# Nanobody substitutions against a Xanthomonadales HPt domain

A phenylalanine projected from a helix of the target, an HPt domain-containing protein from Xanthomonadales, and all three CDR loops of the starting nanobody gathered around its ring. Every structure and every shift in binding described here came from computation, not experiment.

Target sequence: MMGAETDPRELEFQAQIEALRRHFIQELPARRAALVAAWAECADGGDEAPWLRLRDVAHKLSGSAPNYGLDVVGEVARGLDRLLSGRTPCRERAAADGTVTRLTAALDEAIVTT

Starting nanobody: QVQLVESGGGLVQAGGSLRLSCTASGRTDILGVFAWFRQAPGKERDRVSAILLNGPGTWYHDSVKGRFTISRDNAKNTVYLQMNSLKPEDTAVYYCAAISIGGYSSGGEYAYWGQGTQVTVSS

A model of the two together, with the target as the first chain:
């Protein structure tokens, strides 16, 4: 941030921002676990609930990850959210599998590198 | 993508109060920090106050501390600046600005700005 490095109040504000960012990163393993668990329960012609949980994980990541600079996570999550939403939402494992795999990989990268 | 609209400016006597509002629309999910800036005639634009949208953090310039209060209503995508004990020196155009957490952490400039609202404090 411009011109504020010696201001103690700006340093405190920056520390609070970094704490928010660290907390978000620390929650990513739980988000990954929720994604994997929901995906394991999704089935062609099966219950709607696990598909809705999968979408919910994707939706929340798509809304939050870009704010924290996790653009790849955000983009892939948005793709999955859109695939699982709308008037004719995807409910076939084969059609969603590639995007779920890409999101899991993006989460793994974010967890390791941040 | 993101639009910010300020309101609540006007003319007030010294010692009076005003409340500014800034409402965000569009891709508000990418916003993490809101700030109020002001620019008086012939002066540079200065940050007056800032607030985190997803945490408790606030910041105040020394010239307004104790007199101005920043607050937020996330359900309305709105940030407020309550300005009490106004002085003629507070006369300026007030701007709302916003940035993502990632942008702020990387030292970026505020990405989104409103058109400004005039505050005039008469003696």

Numbering runs sequentially along each chain and follows no antibody scheme. The phenylalanine, target F13, met binder V33, A50, L52, W59 and Y104, several of which also covered target I17. Nearby, the backbone of binder I101 and G102 hydrogen-bonded to target N67, while binder R47 formed a salt bridge with target E10.

## Trial 1: S105L

S105L in CDR3 was predicted to strengthen binding over the starting design. Serine had only grazed target I17, E18 and R21, whereas leucine packed against all three. The longer side chain probably buried more of I17 and the nonpolar stems of the two charged residues. Elsewhere, binder R27 gained a hydrogen bond to the target S62 backbone, and binder I30 reached target P66. This design became the current lead.

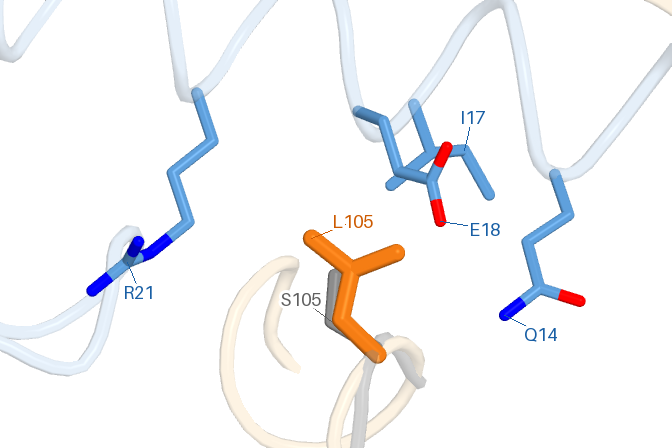
S105L beside target Q14, I17, E18 and R21, with the old side chain gray, the new one orange and target residues blue. These views use one predicted model apiece and draw its polar contacts as dashes; the discussion ignores those that don't recur across predictions.

## Trial 2: S100T and G102I

Combining S100T and G102I in CDR3 left predicted binding about the same. Threonine rested on target N67 as serine had. Isoleucine kept glycine's backbone bond to N67 and added packing against target R21, Y68 and G69. The extra contact brought no net benefit, and the pair was not kept.

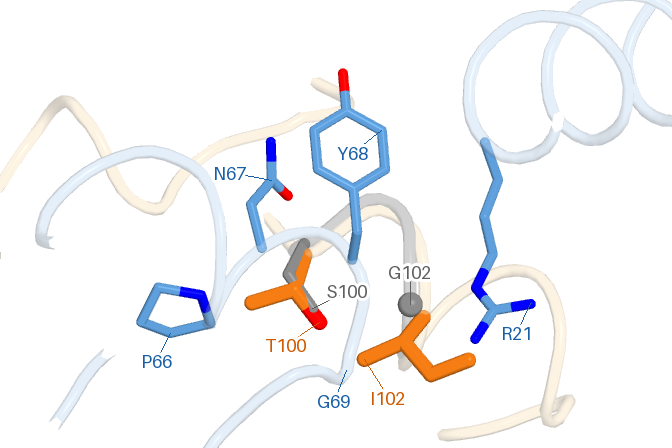
G102I and S100T with target R21, P66, N67, Y68 and G69.

## Trial 3: T58V

Predicted affinity held steady with T58V in CDR2. Both residues only brushed target F13 and Q16, so exchanging a hydroxyl for a methyl probably altered little at the interface. The current lead stood.

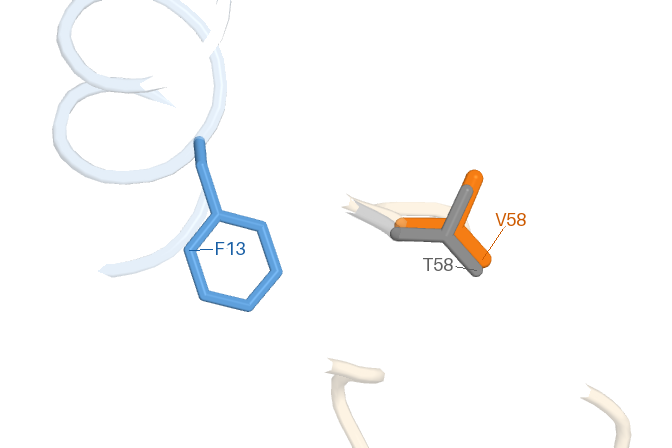
T58V near target F13.

## Trial 4: A50L and L52I

With A50L and L52I in CDR2, the modelled interaction was essentially unchanged. Position 50 still met target F13, and position 52 added target L20 to its contacts with F13, Q16 and I17. Binder N54 gained a hydrogen bond to target Y68, while binder Y104 lost one to target E10. These shifts may have cancelled out, and the pair was set aside.

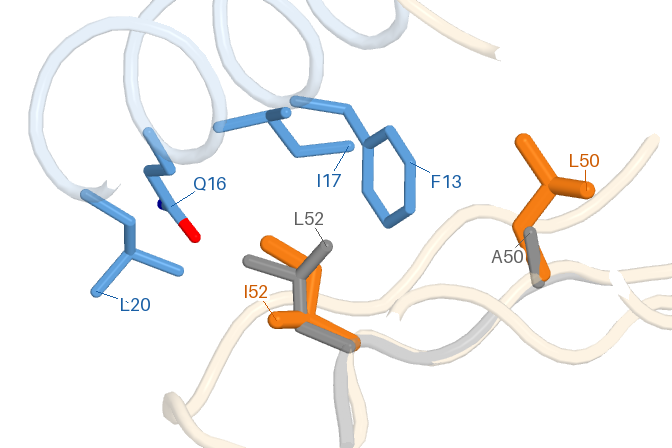
L52I and A50L with target F13, Q16, I17 and L20.

## Trial 5: R27K and G57L

R27K in CDR1 and G57L in CDR2 made predicted affinity fall sharply and were dropped. Arginine had bonded to the target S62 backbone, but lysine found no stable contact. Leucine pressed on target F13 and Q16, which glycine had hardly reached, and binder L52 lost contact with F13. Bulk at position 57 may have disturbed CDR2, although neither substitution was tested alone.

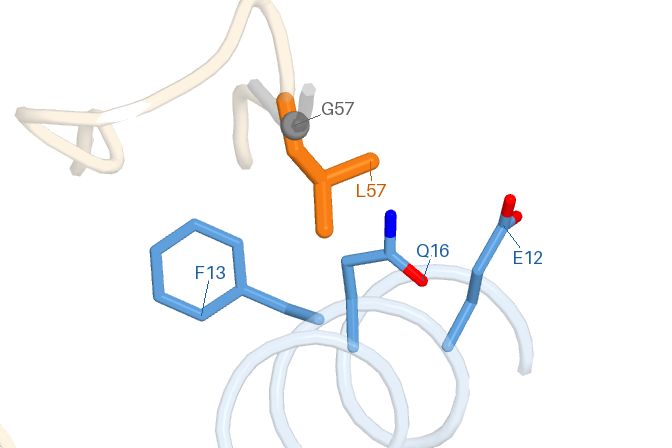
G57L beside target E12, F13 and Q16.

## Trial 6: L52R and I101V

After L52R in CDR2 and I101V in CDR3, the modelled interaction got much weaker. Arginine gave up leucine's packing on target F13 and Q16, instead bonding to the Q16 backbone and lying against I17 and L20. Valine retained isoleucine's contacts with target I17, N67 and Y68. A charge on a hydrophobic patch was the likelier cause, though the smaller valine could have contributed. Neither was retained.

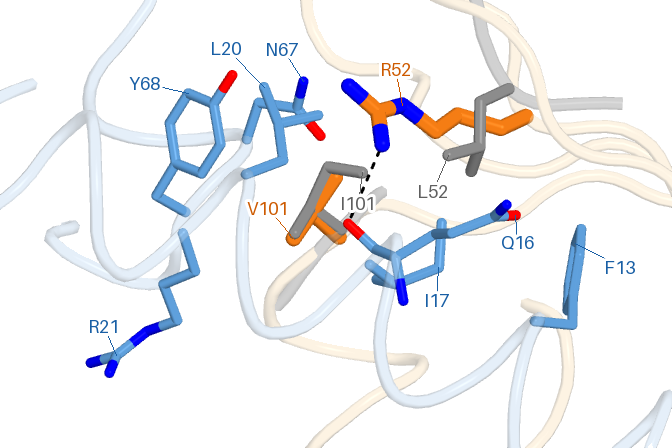
I101V and L52R with target F13, Q16, I17, L20, R21, N67 and Y68.

## Trial 7: P56N and G57L

The CDR2 pair P56N and G57L was computed to be strongly unfavorable and was discarded. Asparagine lost proline's marginal contact with target Q16. Leucine again packed against target F13 and Q16, and this time binder L52 lost Q16. Proline and glycine both shape turns, so replacing them may have distorted the loop. G57L, shared with trial 5, was the common suspect.

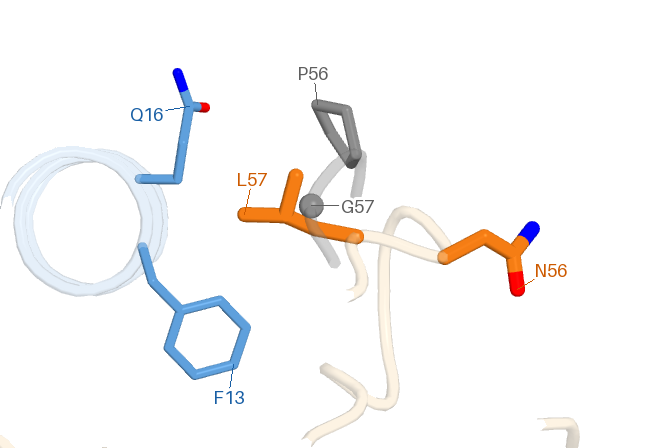
G57L and P56N near target F13 and Q16.

## Trial 8: V33T

V33T in CDR1 reduced predicted binding. Valine had packed against target F13, but threonine scarcely reached it, and binder R27 and I30 lost their contacts with target S62 and P66. Because the two side chains are similar in shape, the result suggested that a hydroxyl suited the aromatic surface less well than a methyl. Valine stayed.

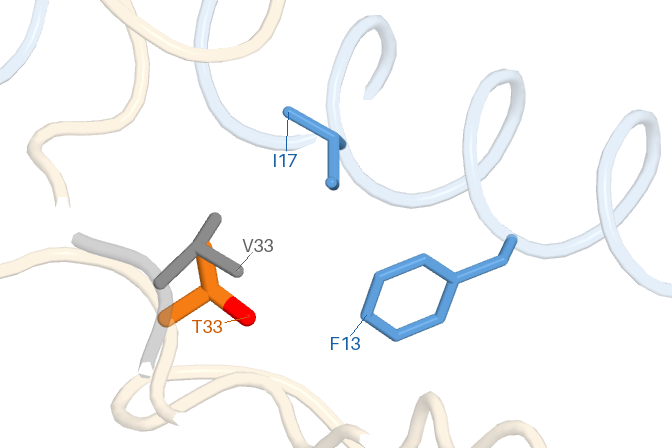
V33T beside target F13 and I17.

## Trial 9: R27K and D29V

Together, R27K and D29V in CDR1 were computed to be roughly neutral. Lysine lost the bond to target S62 and remained near the like charge of target R78, while valine sat on target G63 as aspartate had. The current lead was retained. The tolerance of R27K here pointed further toward G57L as the problem in trial 5.

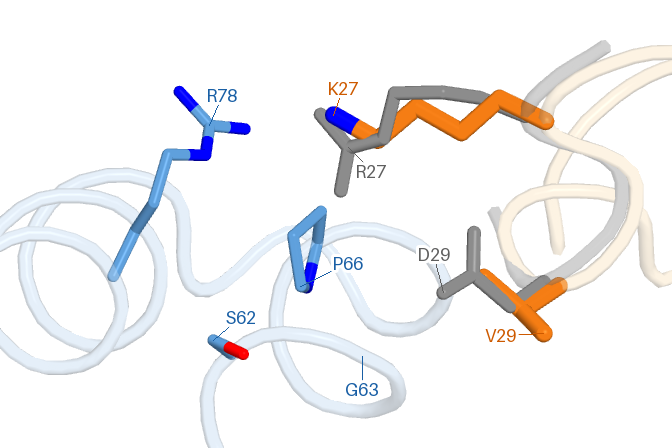
R27K and D29V with target S62, G63, P66 and R78.

## Trial 10: G102D and Y104N

G102D and Y104N in CDR3 were predicted to weaken binding greatly and were not adopted. In the current lead, G102 bonded to the target N67 backbone, and Y104 hydrogen-bonded to target E10 while covering F13 and I17. The variant could not be placed reliably, so its contacts were unknown. Losing the aromatic ring was a plausible cause.

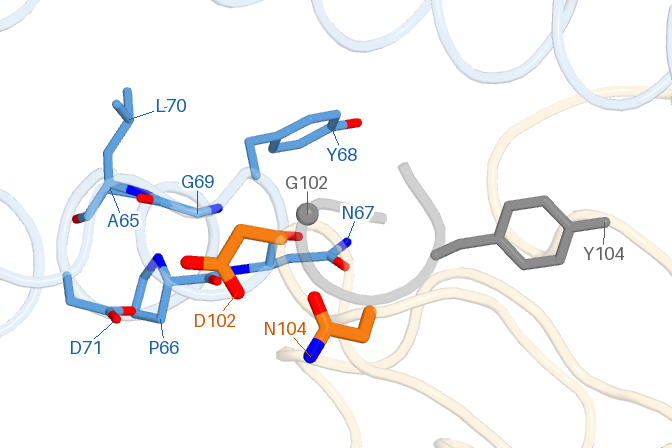
Y104N and G102D laid onto the earlier design's pose, with target residues A65 through D71.

## Trial 11: G102R

With G102R alone, predicted affinity fell. Arginine preserved the backbone bond to target N67 and added packing against Y68 and G69, while binder R27 lost its bond to target S62. The local contacts did not explain the decline, though confining a long, charged side chain may have been costly. The current lead was unchanged.

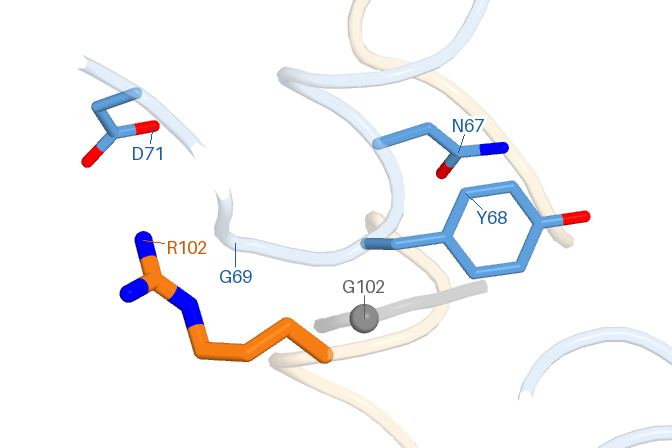
G102R beside target N67, Y68, G69 and D71.

## Trial 12: D29L and G32N

The CDR1 substitutions D29L and G32N made the modelled interaction weaker. Leucine left aspartate's place on target G63 and only skimmed N67. Asparagine hydrogen-bonded to target N67, as glycine's backbone had. Binder R27 and I30 also lost their target contacts, suggesting that added bulk had shifted the loop. Both substitutions were dropped.

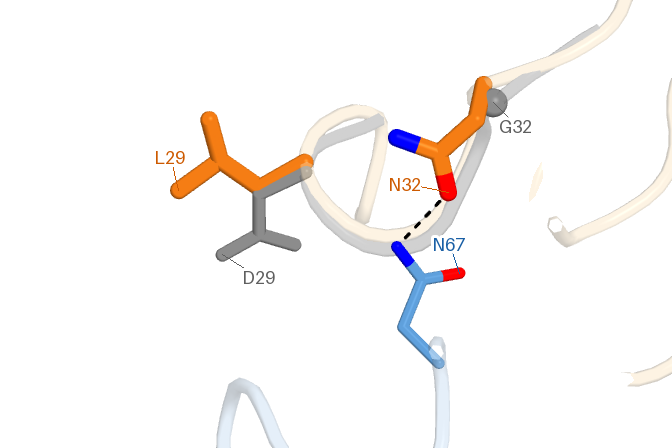
D29L and G32N near target N67, with the old binder laid onto the new pose.

## Trial 13: G102L and Y104D

When G102L and Y104D were introduced in CDR3, predicted binding was greatly reduced. No dependable pose emerged to show what became of the bond to target N67. Aspartate lacks the ring that had covered target F13 and I17, and it might have repelled target E10. As in trial 10, the effect of losing tyrosine could not be separated from the change at 102. The current lead stood.

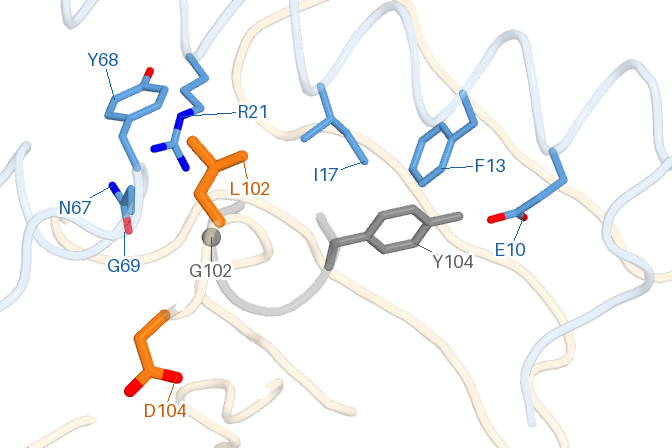
G102L and Y104D with target E10, F13, I17, R21, N67, Y68 and G69.

## Trial 14: I51F and S100H

I51F in CDR2 with S100H in CDR3 was computed to be highly unfavorable. The direct contacts offered no explanation: position 51 remained at the fringe of target F13, and position 100 still met target N67. However, CDR1 lost contacts with target S62, G63 and P66, so the larger rings may have displaced neighboring parts of the binder. The pair went no further.

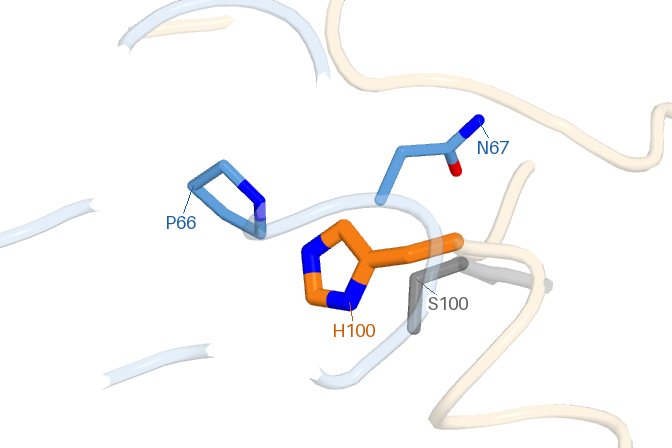
S100H beside target P66 and N67.

## Trial 15: D29G and L52I

With D29G in CDR1 and L52I in CDR2, predicted affinity rose. Glycine replaced aspartate's packing on target G63 with glancing contact at G63, S64 and N67. Isoleucine covered target F13, Q16 and I17 as leucine had. Binder V33 gained packing on target I17, and binder W59 lost it on target E10. A more flexible CDR1 or a better fit of isoleucine might have helped, but neither was isolated. Both joined S105L in the current lead.

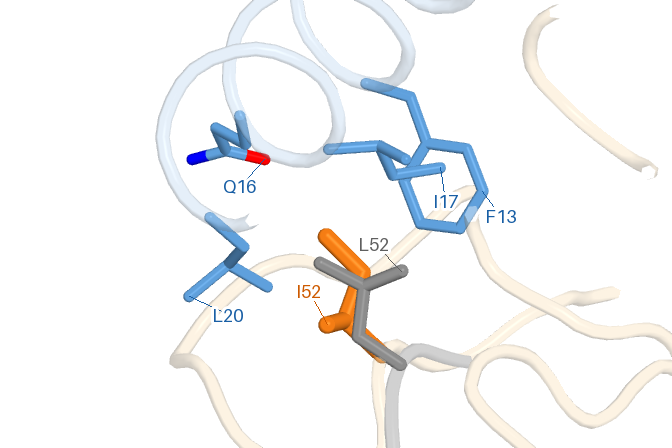
L52I with target F13, Q16, I17 and L20.

## Trial 16: L31V and G102A

Adding L31V in CDR1 and G102A in CDR3 made the modelled interaction stronger. Valine, like leucine, had little contact with target N67. Alanine kept the backbone bond to N67 and set its methyl against target Y68. That compact addition was a plausible source of the gain, although L31V may have shared in it. Both were carried forward.

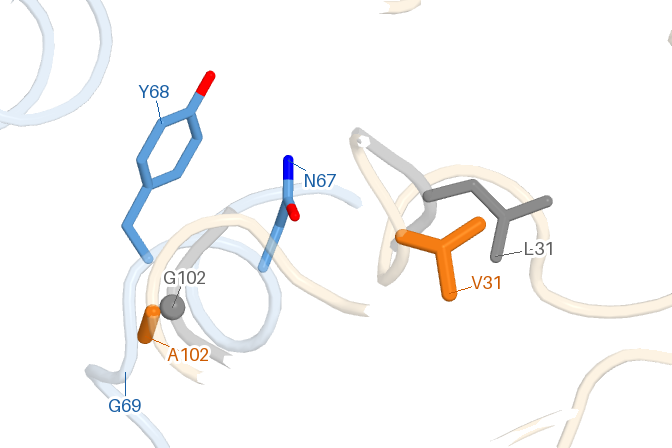
G102A and L31V with target N67, Y68 and G69.

## Final design: D29G, L31V, L52I, G102A and S105L

The design from trial 16 was the best overall. Its predicted binding was greatly improved over the start, and its interface was modelled with confidence.

Final nanobody: QVQLVESGGGLVQAGGSLRLSCTASGRTGIVGVFAWFRQAPGKERDRVSAIILNGPGTWYHDSVKGRFTISRDNAKNTVYLQMNSLKPEDTAVYYCAAISIAGYLSGGEYAYWGQGTQVTVSS

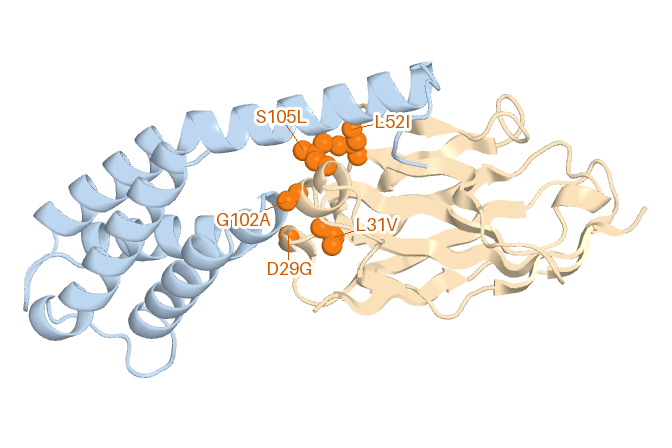
The final complex, with the target pale blue, the binder pale orange and side chains that differ from the start as orange spheres.

## What the predictions favored

The predictions favored hydrophobic cover over target F13 and I17: valine at binder position 33, a branched aliphatic residue at 52, tyrosine at 104 and leucine at 105. Only S105L showed a benefit in isolation. Binder W59 on target F13 and the salt bridge from binder R47 to target E10 were present at both start and finish, but were never varied.

Around target N67 and Y68, the favored design kept the backbone hydrogen bonds of binder positions 32, 101 and 102. It had isoleucine at 101 and small residues at 29, 32, 100 and 102. Larger side chains at 102 brought no predicted gain, even where they touched more of the target.

The clearest substitutions to avoid were V33T and G102R, each predicted to weaken binding alone. Paired trials also argued, with less certain attribution, against replacing Y104, placing leucine at 57 or arginine at 52, and combining rings at 51 and 100. Overall, the predictions favored nonpolar side chains against the target helix and compact loops around target N67.